Mutational analysis of a minibinder against translation initiation factor IF-1

The target is bacterial translation initiation factor IF-1.

Target sequence: MSKEELIEMRGKVDEVLPDSRYRVTLENGHQLVAYTGGKMRRHNIRVIAGDAVSLELSPYDLTKGRITFRHIAGRPPISPRR

Starting binder sequence: SSPEEDEKAARAMYEYLKRYIEENGIPEGDLTEEDMRELMRKIREHRRIFRNLRDALKEDPEFFGTVMLMLLKKMKKRKQQ

A model of the two together, with the target as the first chain:
Amino acid sequence: MSKEELIEMRGKVDEVLPDSRYRVTLENGHQLVAYTGGKMRRHNIRVIAGDAVSLELSPYDLTKGRITFRHIAGRPPISPRR
Amino acid sequence: SSPEEDEKAARAMYEYLKRYIEENGIPEGDLTEEDMRELMRKIREHRRIFRNLRDALKEDPEFFGTVMLMLLKKMKKRKQQ
């Protein structure tokens, strides 16, 4: 069991916590605390409540997740009806 | 006490995973009982991973099932390249 066993999941941010932590509910309903990875911090990617995120879990510690990507699902579509 | 408890936990994990796969409509030919037994052997080789998964089953069985299924699929994919 190595880094190839990293488990990629998707979830939604419920709440922003102190120290760059986030409460996330996974697609299967499981809730955990996650934090942003170094790449996201270097690129100043902000995560707020309601954001859809991808994260990684390790079988060596299933209590924590590392957020690897923020999906731009809340971006308004370009609509000619307005 | 610990060996007996570990064996009981391993059986519970295997039985739950089997039902989880059946209930989620996964095609039988994709994941077999042999694949599940192989995964259990690998988990038993890593004491910390075994303990974490045992605890996950107790606390959140749906989450346990999801994690086990993903590990099983990753193991199978590596065998096929």
């Amino acid at each position: 069991m190595s880094k190839e066993e990293l488990i990629e999941m998707r979830g939604k941010v419920d709440e922003v916590l102190p120290d760059s932590r986030y409460r996330v509910t996974l697609e299967n309903g499981h809730q955990l605390v996650a934090y942003t990875g170094g790449k996201m911090r270097r690129h100043n990617i902000r995560v707020i409540a309601g954001d859809a995120v991808s994260l990684e879990l390790s079988p060596y510690d299933l209590t924590k997740g590392r957020i690897t990507f923020r999906h731009i699902a809340g971006r308004p579509p370009i609509s000619p009806r307005r | 006490s610990s060996p007996e408890e570990d064996e009981k936990a391993a059986r519970a994990m295997y039985e739950y995973l089997k039902r989880y796969i059946e209930e989620n409509g996964i095609p039988e030919g994709d994941l077999t009982e042999e694949d599940m037994r192989e995964l259990m052997r690998k988990i038993r080789e890593h004491r910390r991973i075994f303990r974490n998964l045992r605890d996950a089953l107790k606390e959140d069985p749906e989450f346990f099932g999801t994690v086990m299924l993903m590990l099983l699929k990753k193991m199978k994919k590596r065998k096929q390249q």

All structures and binding outcomes described here come from computation, and none has been measured.

1. The first variant adds p.Leu39Phe and p.Asn52Ala to the starting binder, the initial baseline. Predicted affinity falls sharply. In the baseline, binder Asn52 in helix 3 hydrogen-bonds to the backbone of target Pro59 and Tyr60, while binder Leu39 in helix 2 only grazes target Met1. Alanine cannot supply those bonds, which may explain the loss, but the variant has no reliable modelled complex in which to check this.

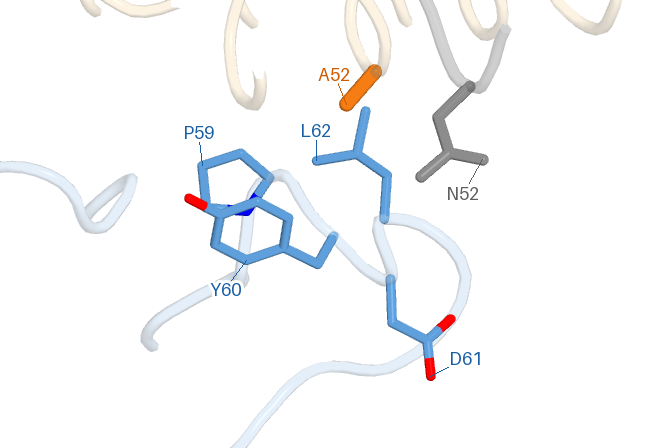
Binder p.Asn52Ala is shown with target Pro59, Tyr60, Asp61 and Leu62, with the old side chain gray, the new one orange and target residues blue. Dashes in these pictures mark polar contacts in a single prediction; only those that persist from model to model count as bonds in the text.

2. With p.Thr66Met and p.Arg78Tyr, both in helix 4, the design is expected to be a weaker binder. Methionine reaches target Leu26 but gives up the threonine's hydrogen bond to target Asn28. Tyrosine, being uncharged, loses the arginine's salt bridges to target Glu4 and Glu5. Binder Arg48 also loses its hydrogen bond to the target Tyr60 backbone. The added packing apparently does not repay these polar losses.

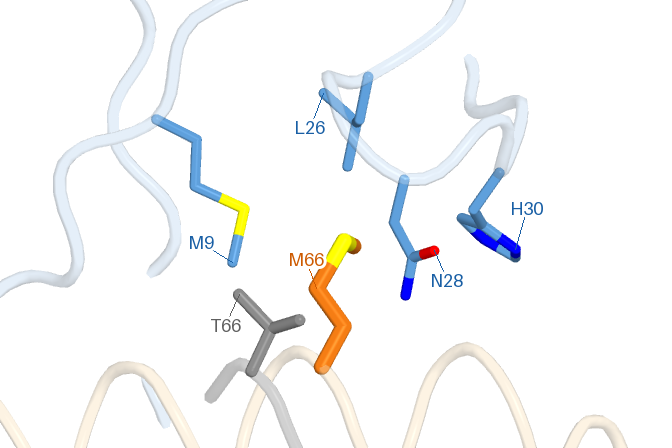
Binder p.Thr66Met is shown with target Met9, Leu26, Asn28 and His30.

3. The mutations p.Arg48Lys and p.Leu71Tyr make binding much less likely, by the model. In helix 3, the lysine rests against target Tyr60 without the arginine's hydrogen bond to its backbone. In helix 4, the tyrosine keeps the leucine's contacts with target Glu5 and Ile7, reaches Pro59 and bonds to the Glu5 backbone. Elsewhere, packing against target Met1 and Glu8 is lost, suggesting that the local gain comes with a poorer overall fit.

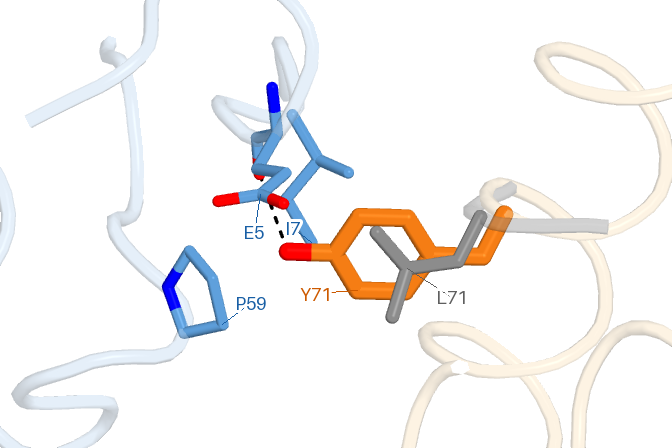
Binder p.Leu71Tyr appears beside target Glu5, Ile7 and Pro59.

4. Combining p.Ala56Met with p.Phe63Asn lowers predicted affinity greatly. Binder Phe63 in helix 4 lies against a largely hydrophobic target patch of Met9, Leu26, His30, Leu57 and Leu62, whereas binder Ala56 in helix 3 hardly reaches target Leu62. A small, polar asparagine would probably cover that patch poorly, although the model cannot place this variant with confidence.

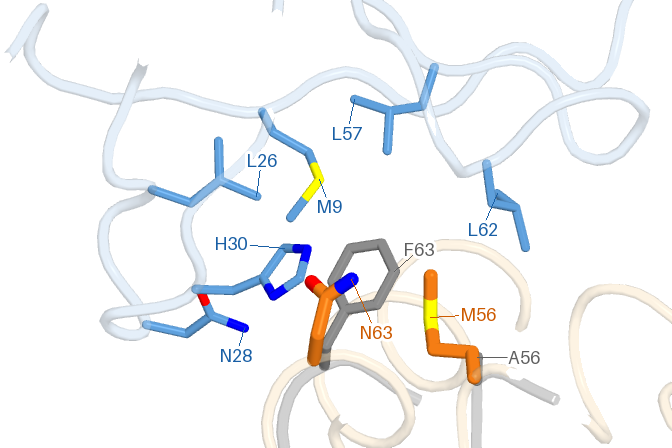
Binder p.Phe63Asn and p.Ala56Met are shown with target Met9, Leu26, Asn28, His30, Leu57 and Leu62.

5. A variant carrying p.Ile49Ala and p.Lys74Glu is expected to be a far weaker binder, and no dependable complex emerges. Binder Ile49 in helix 3 fits against target Met1, Pro59 and Tyr60, and alanine removes most of that nonpolar side chain. Binder Lys74 in helix 4 skirts target Glu4, Glu5 and Leu6, where glutamate could be repelled by the acidic pair. Either mutation could be responsible.

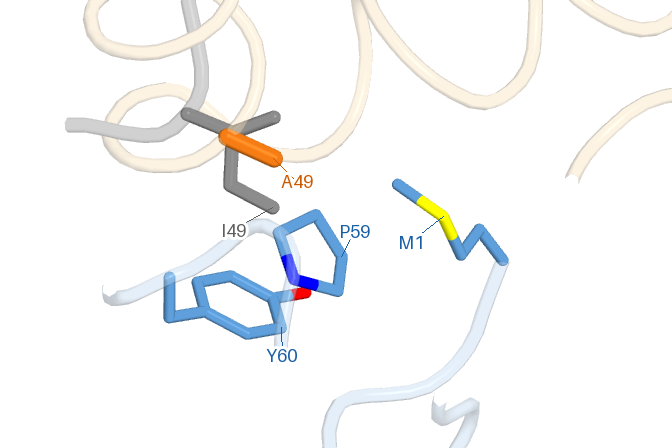
Binder p.Ile49Ala is shown with target Met1, Pro59 and Tyr60.

6. When p.Phe63Ile accompanies p.Val67Glu, predicted affinity falls steeply and the binding geometry becomes uncertain. Isoleucine remains hydrophobic but lacks the broad ring that spans the target patch around Leu26. Glutamate puts a charge one helical turn away, where binder Val67 meets target Ile7. Poorer shape matching and the cost of burying a charge are both plausible causes.

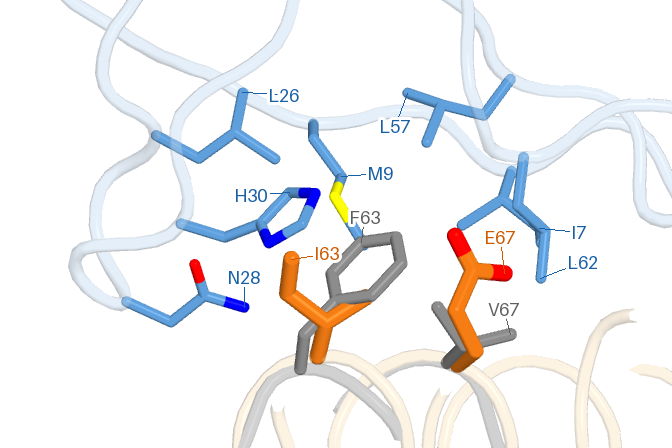
Binder p.Phe63Ile and p.Val67Glu are overlaid on the baseline pose, with target Ile7, Met9, Leu26, His30, Leu57 and Leu62.

7. Together, p.Phe63Tyr, p.Thr66Asn and p.Arg78His leave the design much less likely to bind, by the model. Tyrosine brings a hydroxyl to the hydrophobic patch, asparagine alters the side chain facing target Met9 and Asn28, and the mostly neutral histidine is a doubtful partner for target Glu4 and Glu5. With no trustworthy pose, these remain possible explanations only.

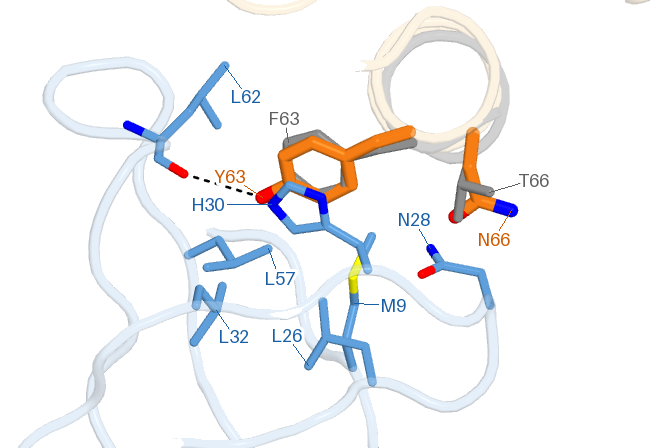
Binder p.Phe63Tyr and p.Thr66Asn appear with target Met9, Leu26, Asn28, His30, Leu32, Leu57 and Leu62.

8. The set p.Arg48Ile, p.Phe63Gln and p.Met70Arg produces a large drop in predicted affinity, with no convincing placement on the target. Isoleucine cannot reproduce the side-chain hydrogen bond to the target Tyr60 backbone, and arginine replaces a helix 4 methionine lying along target Ile7, Glu8 and Met9. Glutamine, like asparagine in variant 4, trades the aromatic ring for a polar amide, making it a reasonable but unproven cause.

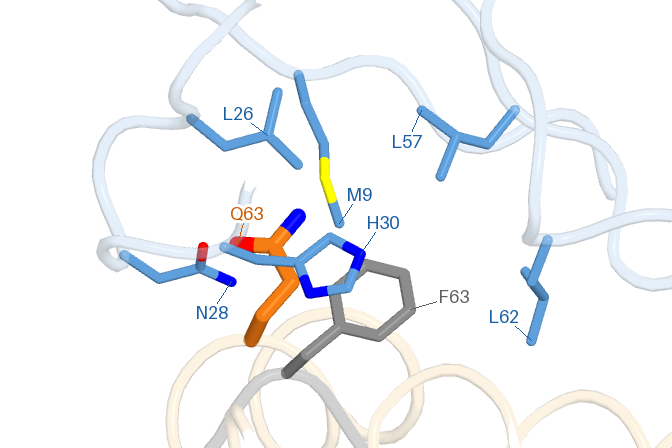
Binder p.Phe63Gln is overlaid on the baseline pose, with target Met9, Leu26, Asn28, His30, Leu57 and Leu62.

9. Introducing p.Arg48Tyr and p.Ile49Tyr gives what is expected to be a much weaker binder. In the baseline, these neighbouring binder residues both engage target Tyr60, the arginine by a backbone hydrogen bond and the isoleucine by packing. Adjacent aromatic rings may be too bulky for this target loop, though the model settles on no clear arrangement.

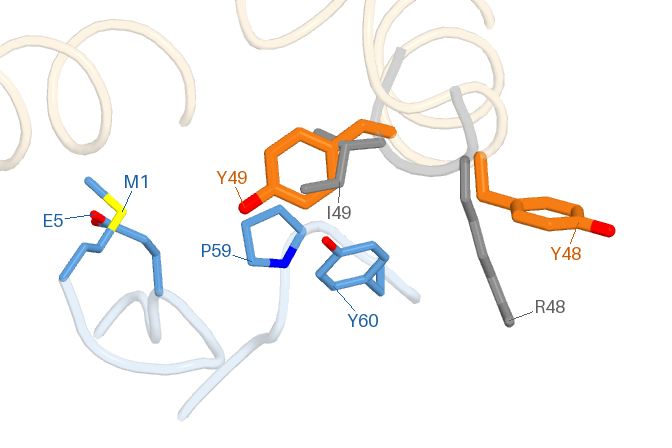
Binder p.Ile49Tyr and p.Arg48Tyr are shown with target Met1, Glu5, Pro59 and Tyr60.

10. With p.Leu39Trp, p.Arg48Phe and p.Ile49Met, predicted affinity falls far below the baseline. Tryptophan adds bulk near target Met1, phenylalanine has no donor for the target Tyr60 backbone, and methionine replaces a branched side chain with a flexible one. The new contacts cannot be assigned reliably, but extra hydrophobic bulk here does not appear sufficient for a good fit.

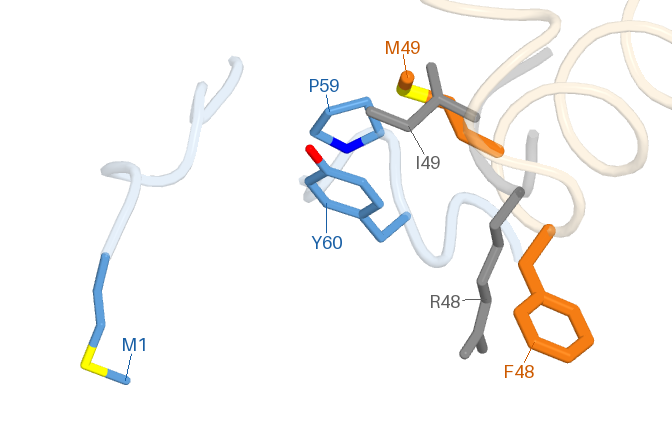
Binder p.Ile49Met and p.Arg48Phe appear beside target Met1, Pro59 and Tyr60.

11. The pair p.His46Ile and p.Ala56Ile makes binding far less likely, by the model. Binder residue 46, in the loop before helix 3, moves its contact from target Met1 to Tyr60, and binder Ile56 now sits against target Leu62. Meanwhile binder Ile49 loses target Met1, and binder Met70 loses target Glu8. These modest shifts do not readily explain so large a decline.

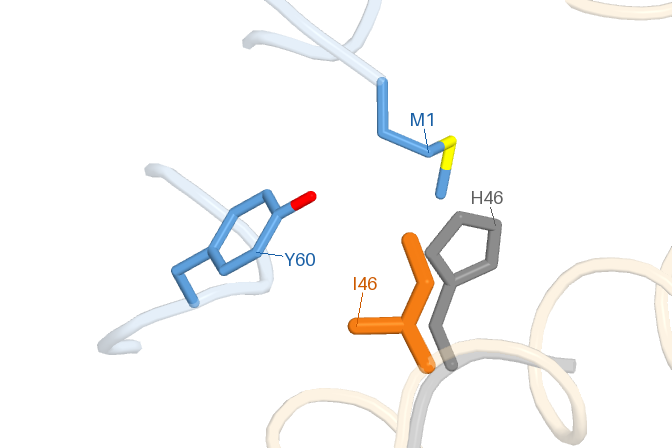
Binder p.His46Ile is shown with target Met1 and Tyr60.

12. With p.His46Asp and p.Ile49Val, predicted affinity rises, and this variant becomes the baseline. Whereas the histidine lay against target Met1, the aspartate both contacts and hydrogen-bonds to target Tyr60. Valine, one carbon smaller than isoleucine and similarly branched, preserves the packing with target Met1, Pro59 and Tyr60. A carboxylate is a good hydrogen-bond acceptor, so the new bond is a plausible source of the gain, although neither mutation is tested alone.

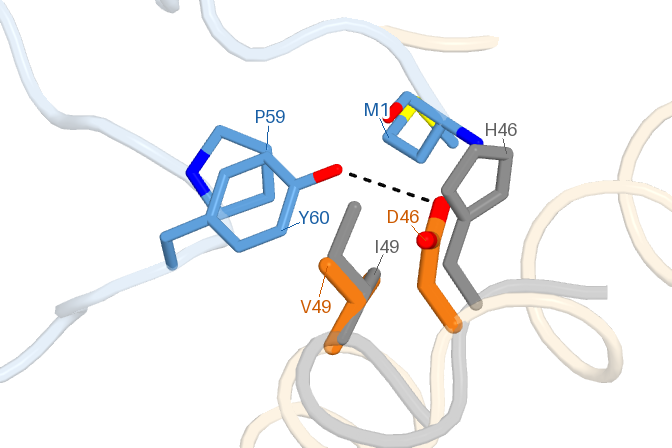
Binder p.Ile49Val and p.His46Asp are shown with target Met1, Pro59 and Tyr60.

13. Adding p.Lys42Ser and p.Phe63Tyr to the new baseline is expected to give a weaker binder. Binder position 42 in helix 2 only brushes target Met1 with either side chain. The tyrosine retains target Leu26, His30, Leu57 and Leu62 and bonds to the Leu62 backbone, but it loses Met9. Accommodating the hydroxyl may shift the ring at a cost that the hydrogen bond does not recover.

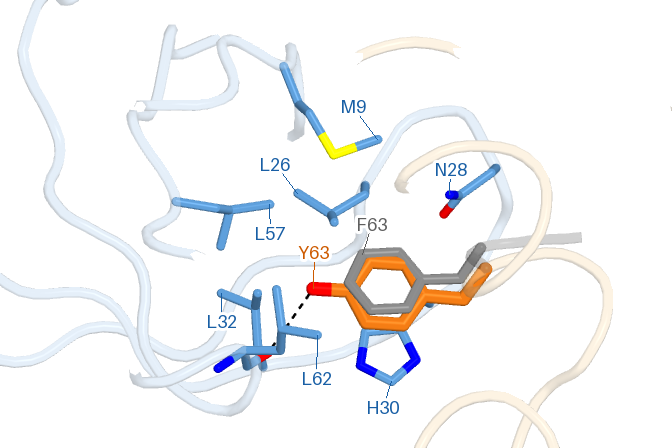
Binder p.Phe63Tyr appears with target Met9, Leu26, Asn28, His30, Leu32, Leu57 and Leu62.

14. The mutations p.Leu39Arg, p.Arg48Glu and p.Val49Leu lower predicted affinity. Binder Arg39 gains a salt bridge to target Glu5, but binder Glu48 touches target Tyr60 without the former backbone hydrogen bond. Binder Leu49 keeps target Pro59 and Tyr60 while losing Met1, and binder Leu53 parts from target Leu62. The losses around helix 3 seem to outweigh the new charge pair.

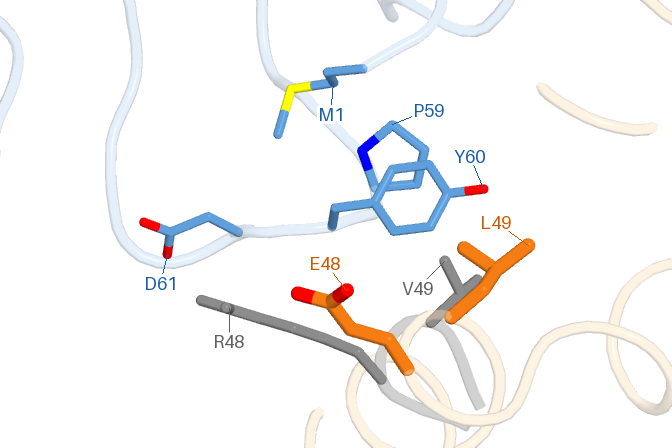
Binder p.Val49Leu and p.Arg48Glu are shown with target Met1, Pro59, Tyr60 and Asp61.

15. A variant with p.Ile43Phe and p.Thr66Met is less likely to bind, by the model. Binder Ile43 in helix 2 has marginal contact with target Met1, and phenylalanine finds no lasting partner. The methionine stays against target Met9 and Asn28 but loses the hydrogen bond to Asn28. The same loss occurs in variant 2, suggesting that this bond matters, though both variants carry another mutation.

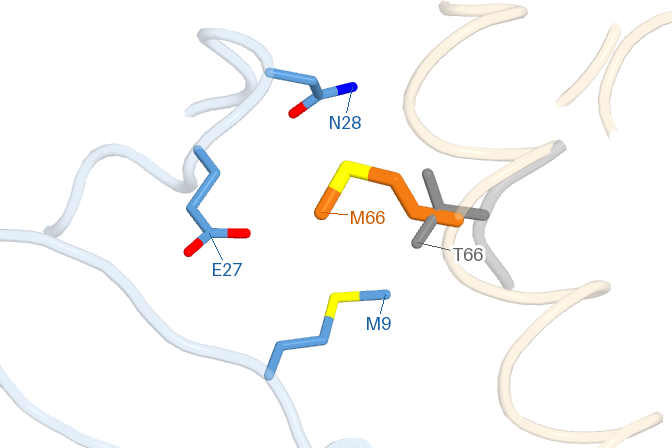
Binder p.Thr66Met appears beside target Met9, Glu27 and Asn28.

16. Combining p.Leu39Phe, p.Val49Ala and p.Val67Leu causes a large fall in predicted affinity and leaves no credible pose. Binder Val67 contacts target Leu62 in this baseline, and leucine could crowd that site. Alanine at binder position 49 again offers less surface to target Met1, Pro59 and Tyr60, as in variant 5. However, p.Leu39Phe also recurs from variant 1, so the cause is unresolved.

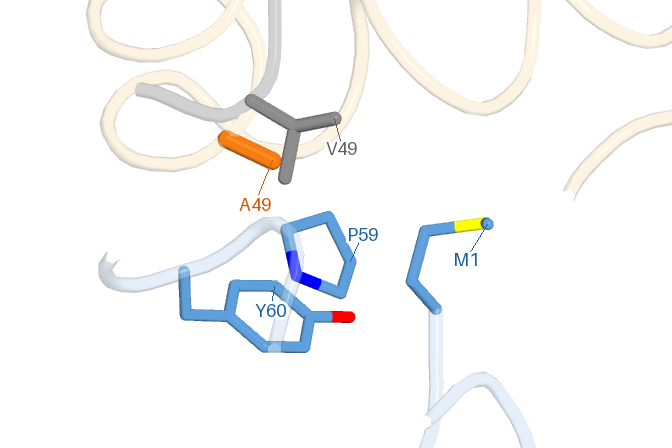
Binder p.Val49Ala is shown with target Met1, Pro59 and Tyr60.

17. A variant carrying p.Glu23Arg, p.Lys42Glu and p.Thr66Asp is expected to be a stronger binder, and all three mutations enter the baseline. Binder position 23 in helix 1 has no persistent target contact before or after, and position 42 still only skims target Met1. Binder Asp66 keeps the hydrogen bond to target Asn28 and packs there in place of Met9, while binder Lys74 gains packing with target Glu5. Aspartate appears to suit the target's amide, but the contacts do not clearly account for the gain.

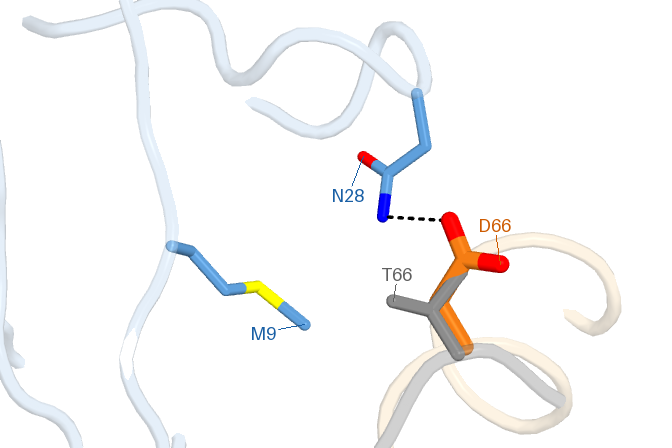
Binder p.Thr66Asp is shown with target Met9 and Asn28.

18. When p.Met70Arg accompanies p.Lys74Leu, predicted affinity rises, and both are retained. The arginine's long side chain preserves the methionine's packing with target Ile7 and Met9 and adds a hydrogen bond to the Glu8 backbone. The leucine makes only light contact, giving up the lysine's packing with target Glu5, backbone bond to Leu6 and salt bridge to Glu8. Binder Asp66 also gains contact with target Met9. The gains along this target strand may outweigh the losses, and the decline in variant 8, which shares p.Met70Arg, may therefore reflect its other mutations.

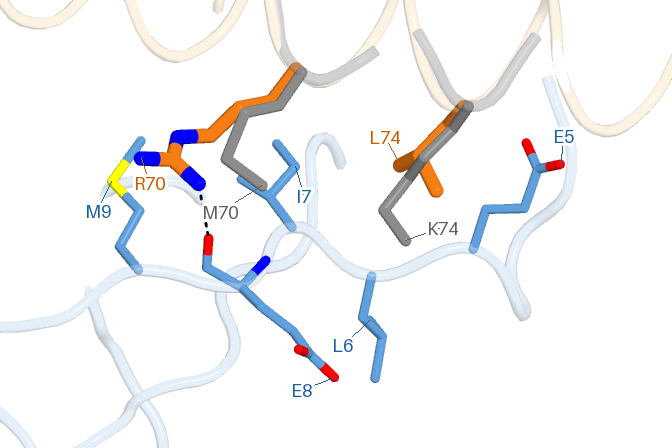
Binder p.Met70Arg and p.Lys74Leu appear with target Glu5, Leu6, Ile7, Glu8 and Met9.

Variant 18 is the best design overall, with a confidently modelled interface and predicted affinity far above that of the start. It carries p.Glu23Arg, p.Lys42Glu, p.His46Asp, p.Ile49Val, p.Thr66Asp, p.Met70Arg and p.Lys74Leu.

Final binder sequence: SSPEEDEKAARAMYEYLKRYIERNGIPEGDLTEEDMRELMREIREDRRVFRNLRDALKEDPEFFGDVMLRLLKLMKKRKQQ

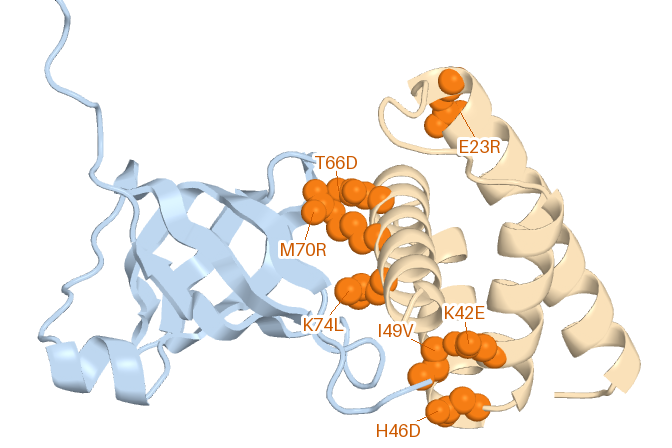
The final complex is shown with the target pale blue, the binder pale orange and side chains that differ from the start as orange spheres.

The predictions favor a binder that engages two regions of IF-1, although each preference is inferred from mutations made in combination. At the target's hydrophobic patch of Met9, Leu26, His30, Leu57 and Leu62, they favor phenylalanine at binder position 63, with nonpolar Val67 and Leu71 further along helix 4. Polar contacts surround this core: binder Asp60 bonds to target His30, a short hydrogen-bonding residue such as binder Asp66 meets target Asn28, binder Arg70 reaches the target Glu8 backbone, and positively charged binder Arg78 pairs with target Glu5.

At the target's Pro59 and Tyr60 loop, the predictions favor a compact, branched valine or isoleucine at binder position 49, flanked by hydrogen bonds from binder Asp46, Arg48 and Asn52. They disfavor every tested variant that replaces binder Arg48, Asn52, Phe63, Val67, Leu71 or Arg78, as well as those with methionine at position 66 or with alanine, leucine, methionine or tyrosine at position 49. Added bulk or a new polar contact generally does not raise predicted affinity when it comes at the expense of the core packing or the hydrogen bonds to target Asn28 and Tyr60.